User: The target is a bacterial CSD domain-containing protein.

Target sequence: MAEERILGVVKWFDNSKGFGFIQRPGEDDVFVHYRAIRGDGYRTLKDGQTVDFQIIEGPKGFSAEDVGVIDAPIAPPQLMEANYPN

Starting minibinder: SKRNKKIVKQLRYSQQFLFIFQAKNKLSDSLHKKLMEIDDKVEKAKKSHKKLMNARNDLIDFIKLIKKESGKKLSKKRIKELDKEIEELKKIN

Predicted structure:
Amino acid sequence: MAEERILGVVKWFDNSKGFGFIQRPGEDDVFVHYRAIRGDGYRTLKDGQTVDFQIIEGPKGFSAEDVGVIDAPIAPPQLMEANYPN
Amino acid sequence: SKRNKKIVKQLRYSQQFLFIFQAKNKLSDSLHKKLMEIDDKVEKAKKSHKKLMNARNDLIDFIKLIKKESGKKLSKKRIKELDKEIEELKKIN
């Protein structure tokens, strides 16, 4: 199922380093590289943004492909604080 | 080509490991900048086996540079992870 779209919230993304992680409820964090971010402009993400993406499980862990920012209502902060203290 | 696409995928896995490794171990900004330069090189090399092998060698050299500059701060386990990655990269052809 190569086109499965997963929702997540950007845990952090370092614009100067060009990578970060997407968090999911009850799941391992997902690596995201700036090249995987959809779009023509700045390929960057902001902490707390809701995104959808295709997930790849590879030999070095989970990574995201085709990452799109969801311009939806702001996700409640409790998703980031309540479930994933680390 | 199909061979080159496989090599690109293999190099991207190694790069993912290195991006995570440098963040976890708080390696220097200069090391990170070097990794970003190699990432760009891989992207530009996608259709040239010779350029892909040069990028592979740059990744191997980059790991050796990590060990030289940060090795005294890294546990034996972390050094072993770096050595394993070098061996995996050497197998890419």

Reply: All structures and binding changes discussed here are computational predictions, not observations.

User: Does A23W leave the binder's affinity intact?

Reply: Predicted affinity actually increases. In the binder's first helix, Ala23 touches only target Phe19, whereas tryptophan also reaches Trp12 and Phe21. Its broad ring probably covers more of this aromatic surface. A23W is kept.

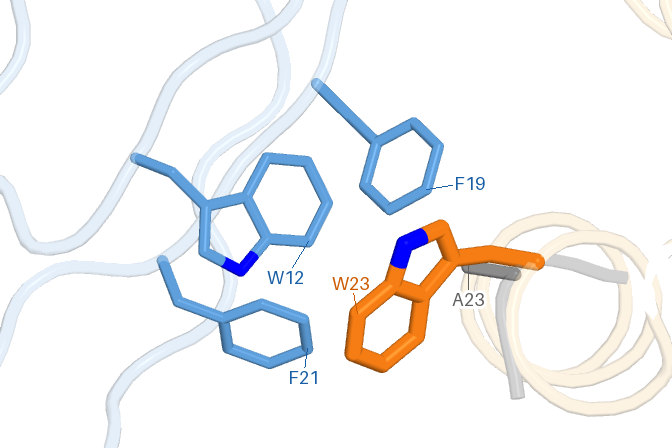
A23W beside target Trp12, Phe19 and Phe21, with the old side chain gray, the new one orange and target residues blue. These views use one predicted model apiece and draw its polar contacts as dashes; the discussion ignores those that don't recur across predictions.

User: Explain what K9H with F19L does to binding.

Reply: Modelled binding is essentially unchanged, so the running best stays. Binder position 9 makes no stable contact either way. Binder Leu19 keeps target Phe19 and Phe31 but loses His33, apparently at little cost.

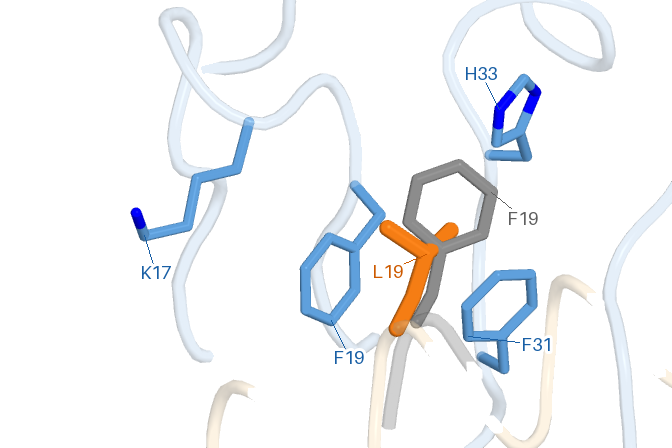
F19L near target Lys17, Phe19, Phe31 and His33.

User: Does I20L with E43A push affinity up or down?

Reply: Far down, the predictions say, and both are dropped. Binder Ile20 rests against target Phe21 and Phe31, and binder Glu43 against target Arg35. The variant cannot be placed reliably, so contacts cannot show whether leucine's different branching or the missing glutamate is responsible.

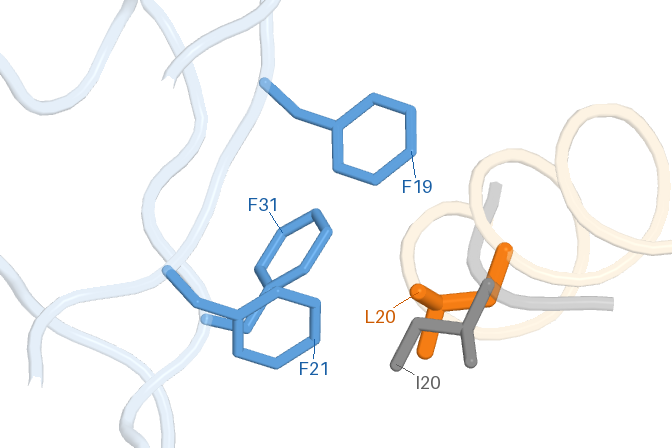
The I20L site with target Phe19, Phe21 and Phe31.

User: Compared with the running best, does the Y13W variant have improved binding?

Reply: Yes, computed binding improves. Binder Tyr13 touches target Gly58 and Pro59, while the larger tryptophan spans Glu57 through Gly61 plus Ser63, which likely explains the gain. Binder Gln16 also trades contact with target Lys60 for a hydrogen bond to Ser63. Y13W carries forward.

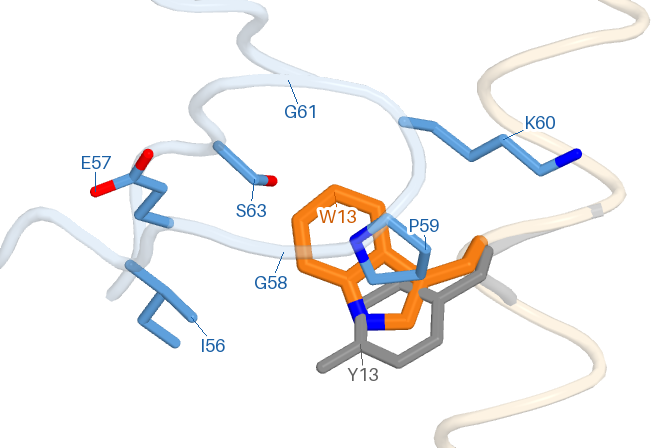
Y13W beside target Ile56 through Gly61 and Ser63.

User: Does F19M with M36Q render the binder less effective?

Reply: No, it is predicted to be more effective, and both are kept. Flexible Met19 retains target Phe19, Phe31 and His33. In the second helix, Met36 touches target Tyr34, whereas Gln36 lies against Lys17 and hydrogen-bonds to the Ser16 and Lys17 backbone. Binder His32 loses its own bond to that backbone. The new bonds may help, but neither replacement is tested alone.

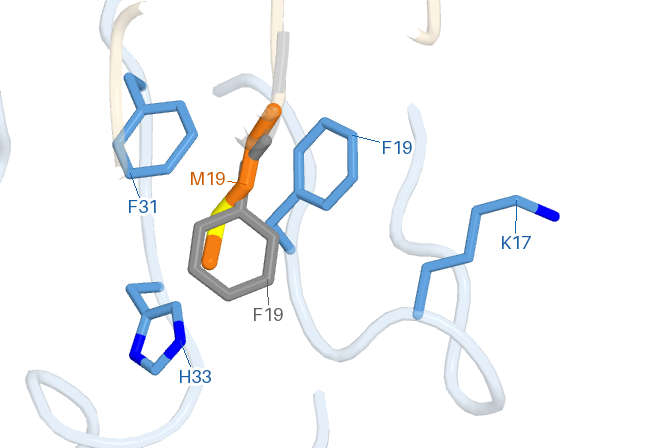
F19M near target Lys17, Phe19, Phe31 and His33.

User: Verdict on H32D?

Reply: Neutral in the predictions, and not adopted. Like histidine, binder Asp32 contacts target Lys17, and it adds a salt bridge. Binder Gln36, however, exchanges its backbone hydrogen bonds for a bond to target Tyr34, while binder Asp39 settles against target Arg35. Gains and losses may cancel.

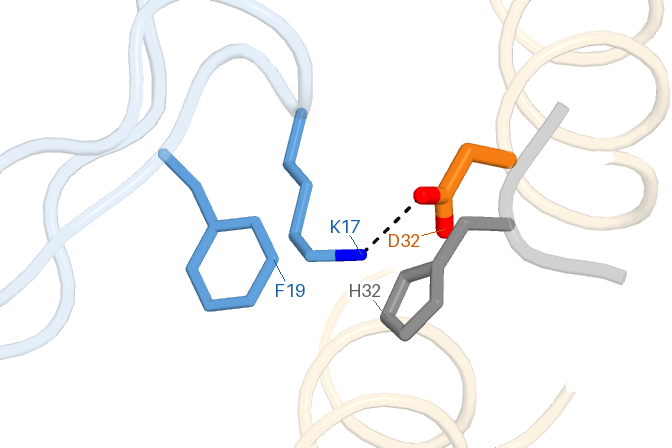
H32D with target Lys17 and Phe19.

User: Does Q16F with Q36M leave affinity intact?

Reply: No, predicted affinity drops sharply, so the running best stands. Binder Phe16 still meets target Phe31 but cannot make glutamine's hydrogen bonds to Ser63 and the Phe62 backbone. Binder Met36 only grazes target Ser16, giving up the backbone bonds there and at Lys17. Losing polar anchors at both sites plausibly explains the drop, though their shares are unknown.

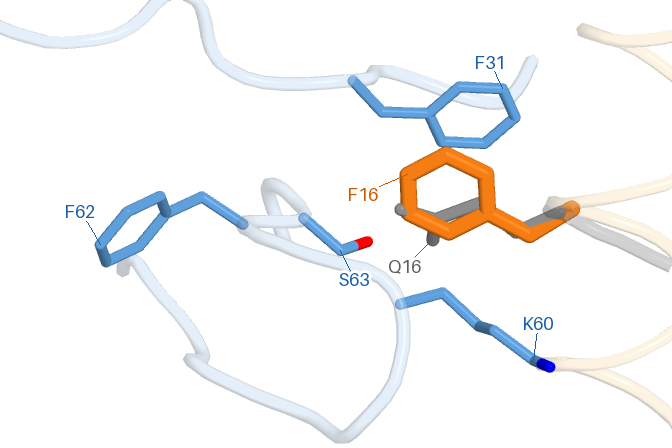
Q16F among target Phe31, Lys60, Phe62 and Ser63.

User: Explain what K9V does to binding.

Reply: It leaves computed binding about the same and is not kept. Neither lysine nor valine steadily engages the target from this first-helix position.

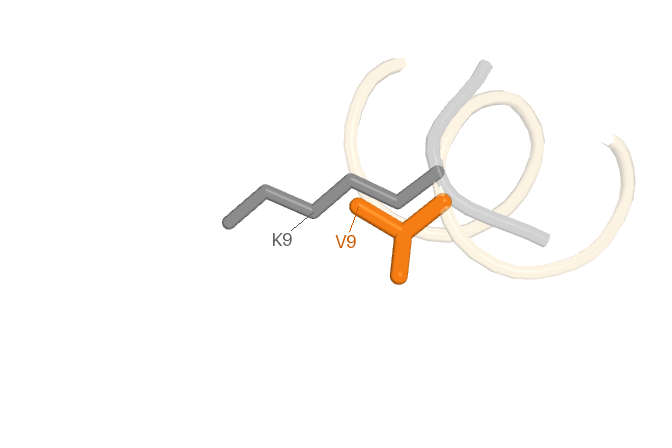
K9V, with no target residue near enough to draw.

User: Does H32D with E37K move affinity up or down?

Reply: Neither direction, it seems from the model, and neither is retained. Binder Asp32 again adds a salt bridge to target Lys17, and binder Asp39 gains packing against target Arg35. Position 37 has no lasting contact with either charge. The contacts do not explain why the extra bridge brings no benefit.

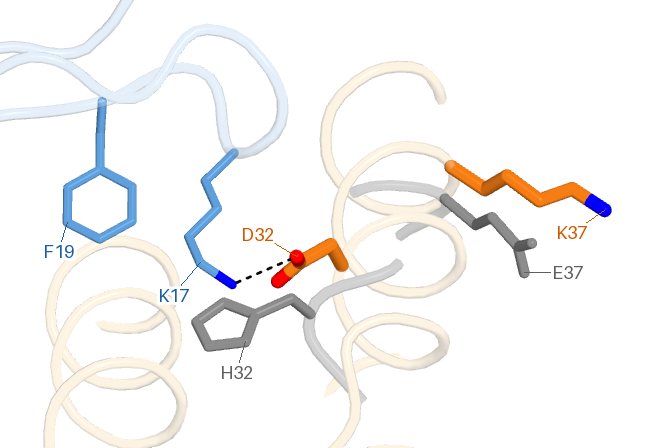
H32D and E37K, with target Lys17 and Phe19.

User: Against the running best, does the variant with Q16R and D40N bind better?

Reply: No, predicted binding declines, and both are discarded. Binder Arg16 preserves glutamine's contacts and adds target Gly61. Binder Asn40 offers target Arg35 a hydrogen bond in place of aspartate's salt bridge. The lost charge attraction is a plausible cause, although a cost from the bulkier arginine cannot be excluded.

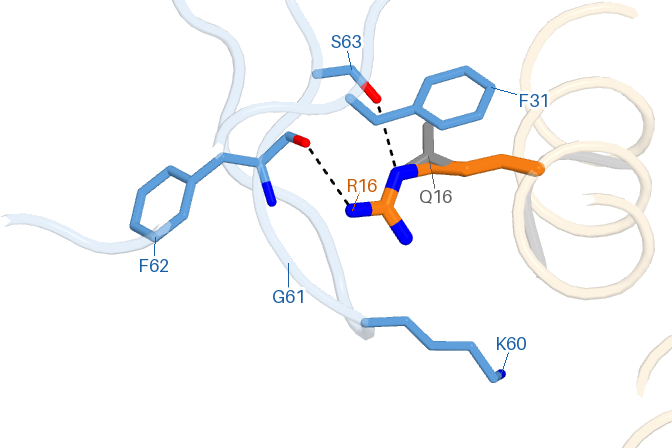
Q16R with target Phe31 and Lys60 through Ser63.

User: Does S30P make the binder less effective?

Reply: No, it is expected to be about equally effective. Neither serine nor proline holds a target contact here. Proline can disrupt helices, but this spot in the second helix seems to tolerate it. The running best keeps Ser30.

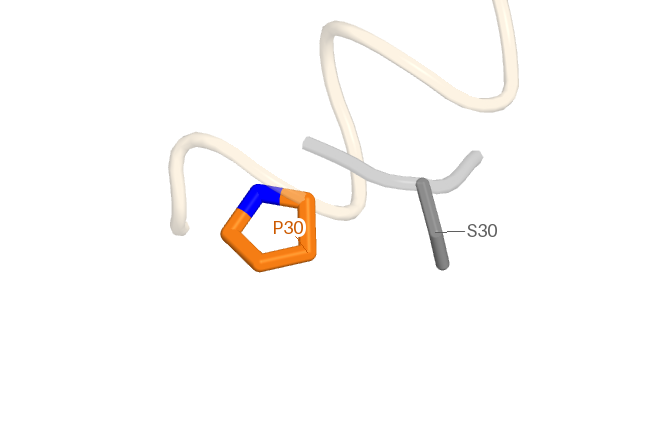
S30P, with no target residue within drawing range.

User: Verdict on W13E with E85D?

Reply: Detrimental to modelled binding, so neither carries forward. Of tryptophan's target partners, binder Glu13 retains only Pro59, and binder Gln16 loses its hydrogen bonds to target Phe62 and Ser63. In the fourth helix, Asp85 preserves the salt bridge to target Lys60, making position 13 the likelier cause.

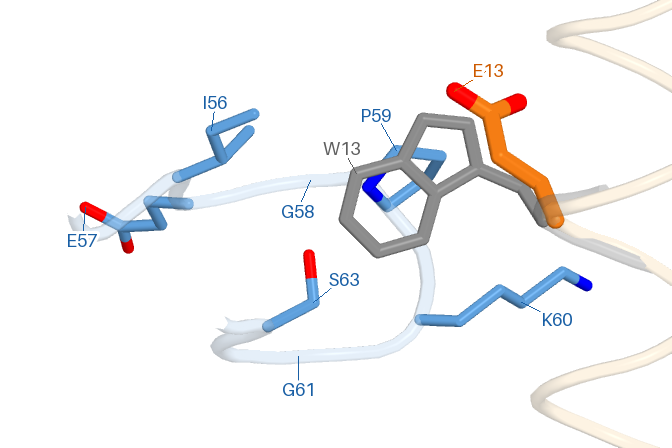
W13E beside target Ile56 through Gly61 and Ser63.

User: Is affinity intact after F17R with E85Q?

Reply: No, computed affinity falls steeply, and the pair is rejected. In the running best, binder Phe17 lies against target Lys60 while binder Glu85 pairs with its charge. Adding a positive charge and removing a negative one could repel that lysine, but there is no dependable bound structure to confirm this.

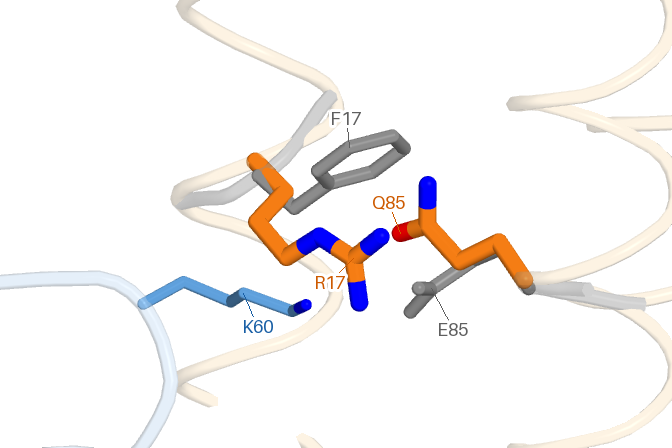
F17R and E85Q with target Lys60.

User: Explain what W13F with D39R does to binding.

Reply: It severely impairs predicted binding, and the running best remains. Phenylalanine offers less surface to the target loop around Pro59, and arginine puts a like charge where binder Asp39 pairs with target Arg35. Either could hurt, but the variant's placement is too uncertain to tell.

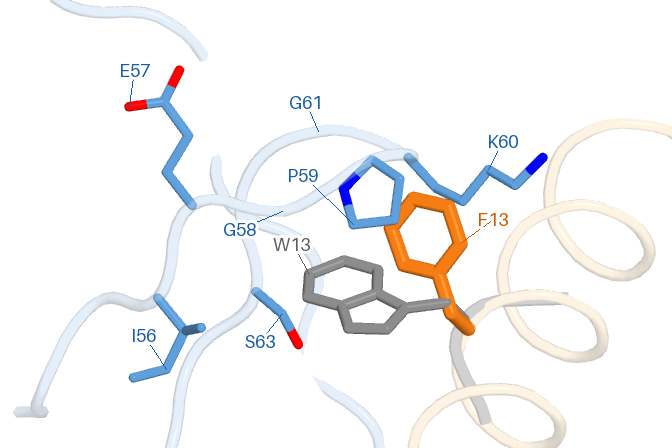
W13F laid onto the earlier design's pose, beside target Ile56 through Gly61 and Ser63.

User: Does E88D push affinity up or down?

Reply: Neither, by prediction, so Glu88 stays. The shorter aspartate loses the salt bridge to target Lys60, suggesting that this bridge is dispensable, perhaps because binder Glu85 pairs with the same lysine.

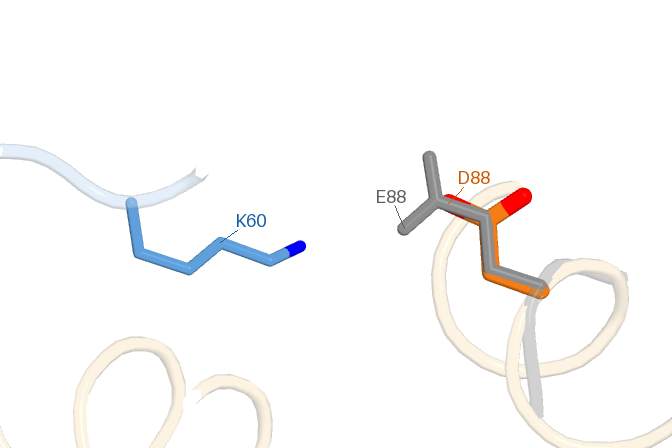
E88D with target Lys60.

User: Does the E43K variant improve on the running best?

Reply: No, modelled binding declines greatly, and it is set aside. Binder Glu43 both touches target Arg35 and forms a salt bridge with it. Lysine makes no stable contact, and binder Asp40 loses its bridge to that arginine too. Charge repulsion probably unsettles this acidic patch.

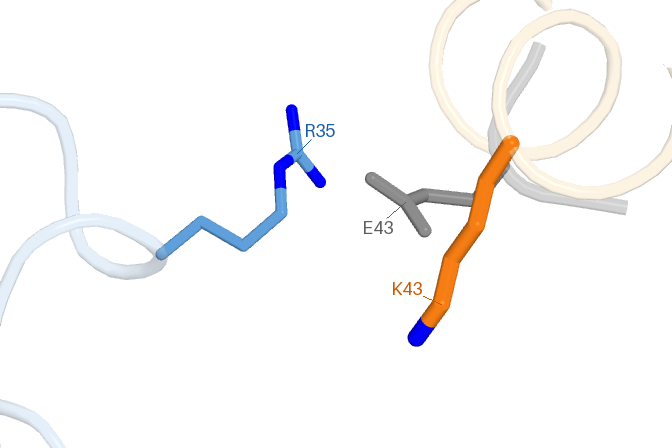
E43K with target Arg35.

User: Does W23Y render the binder less effective?

Reply: No, it is predicted to be similarly effective, and Trp23 stays. Tyrosine retains target Trp12 and Phe19 and also reaches Asp14 and Lys17. Either large aromatic ring appears to suit this site.

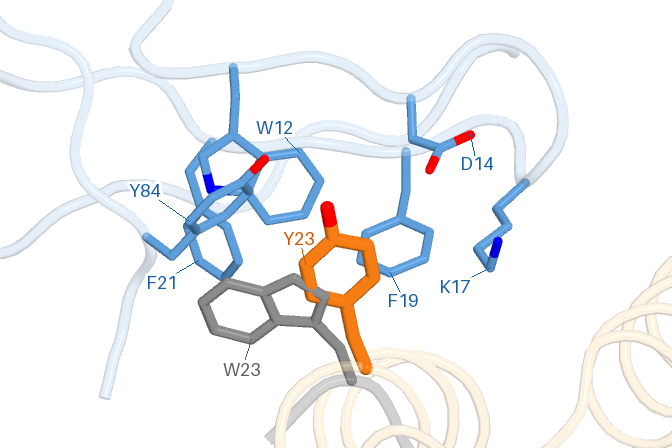
W23Y near target Trp12, Asp14, Lys17, Phe19 and Phe21.

User: Which design is best overall?

Reply: The one carrying Y13W, F19M, A23W and M36Q. It is predicted to bind far better than the starting design, with a confidently modelled interface.

Final sequence: SKRNKKIVKQLRWSQQFLMIFQWKNKLSDSLHKKLQEIDDKVEKAKKSHKKLMNARNDLIDFIKLIKKESGKKLSKKRIKELDKEIEELKKIN

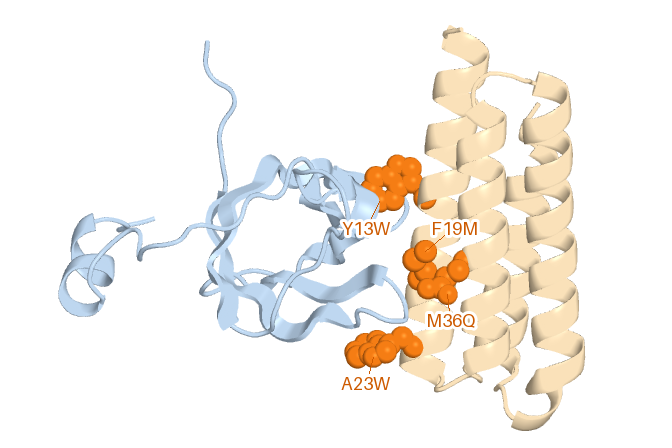
The final complex, with the target pale blue, the binder pale orange and side chains that differ from the start as orange spheres.

User: What does this target want from a binder?

Reply: The predictions favor a first helix that covers the target's exposed Trp12, Phe19, Phe21 and Phe31. That means tryptophan or tyrosine at binder position 23, a hydrophobic side chain such as methionine at 19, and probably isoleucine at 20. Tryptophan at 13 is favored against the target loop around Pro59.

Around that core, they favor glutamines at binder positions 16 and 36 to hydrogen-bond with the target backbone, and binder Phe17 and an acid at 85 beside target Lys60, though this evidence comes from paired replacements. Target Arg35 appears to want acidic partners at binder positions 39, 40 and, most clearly, 43.

The replacements tried at binder positions 9, 30, 32, 37 and 88 make little predicted difference. The changes to avoid are adding positive charge near target Arg35 and possibly Lys60, shrinking binder Trp13, and exchanging both anchoring glutamines for hydrophobic side chains.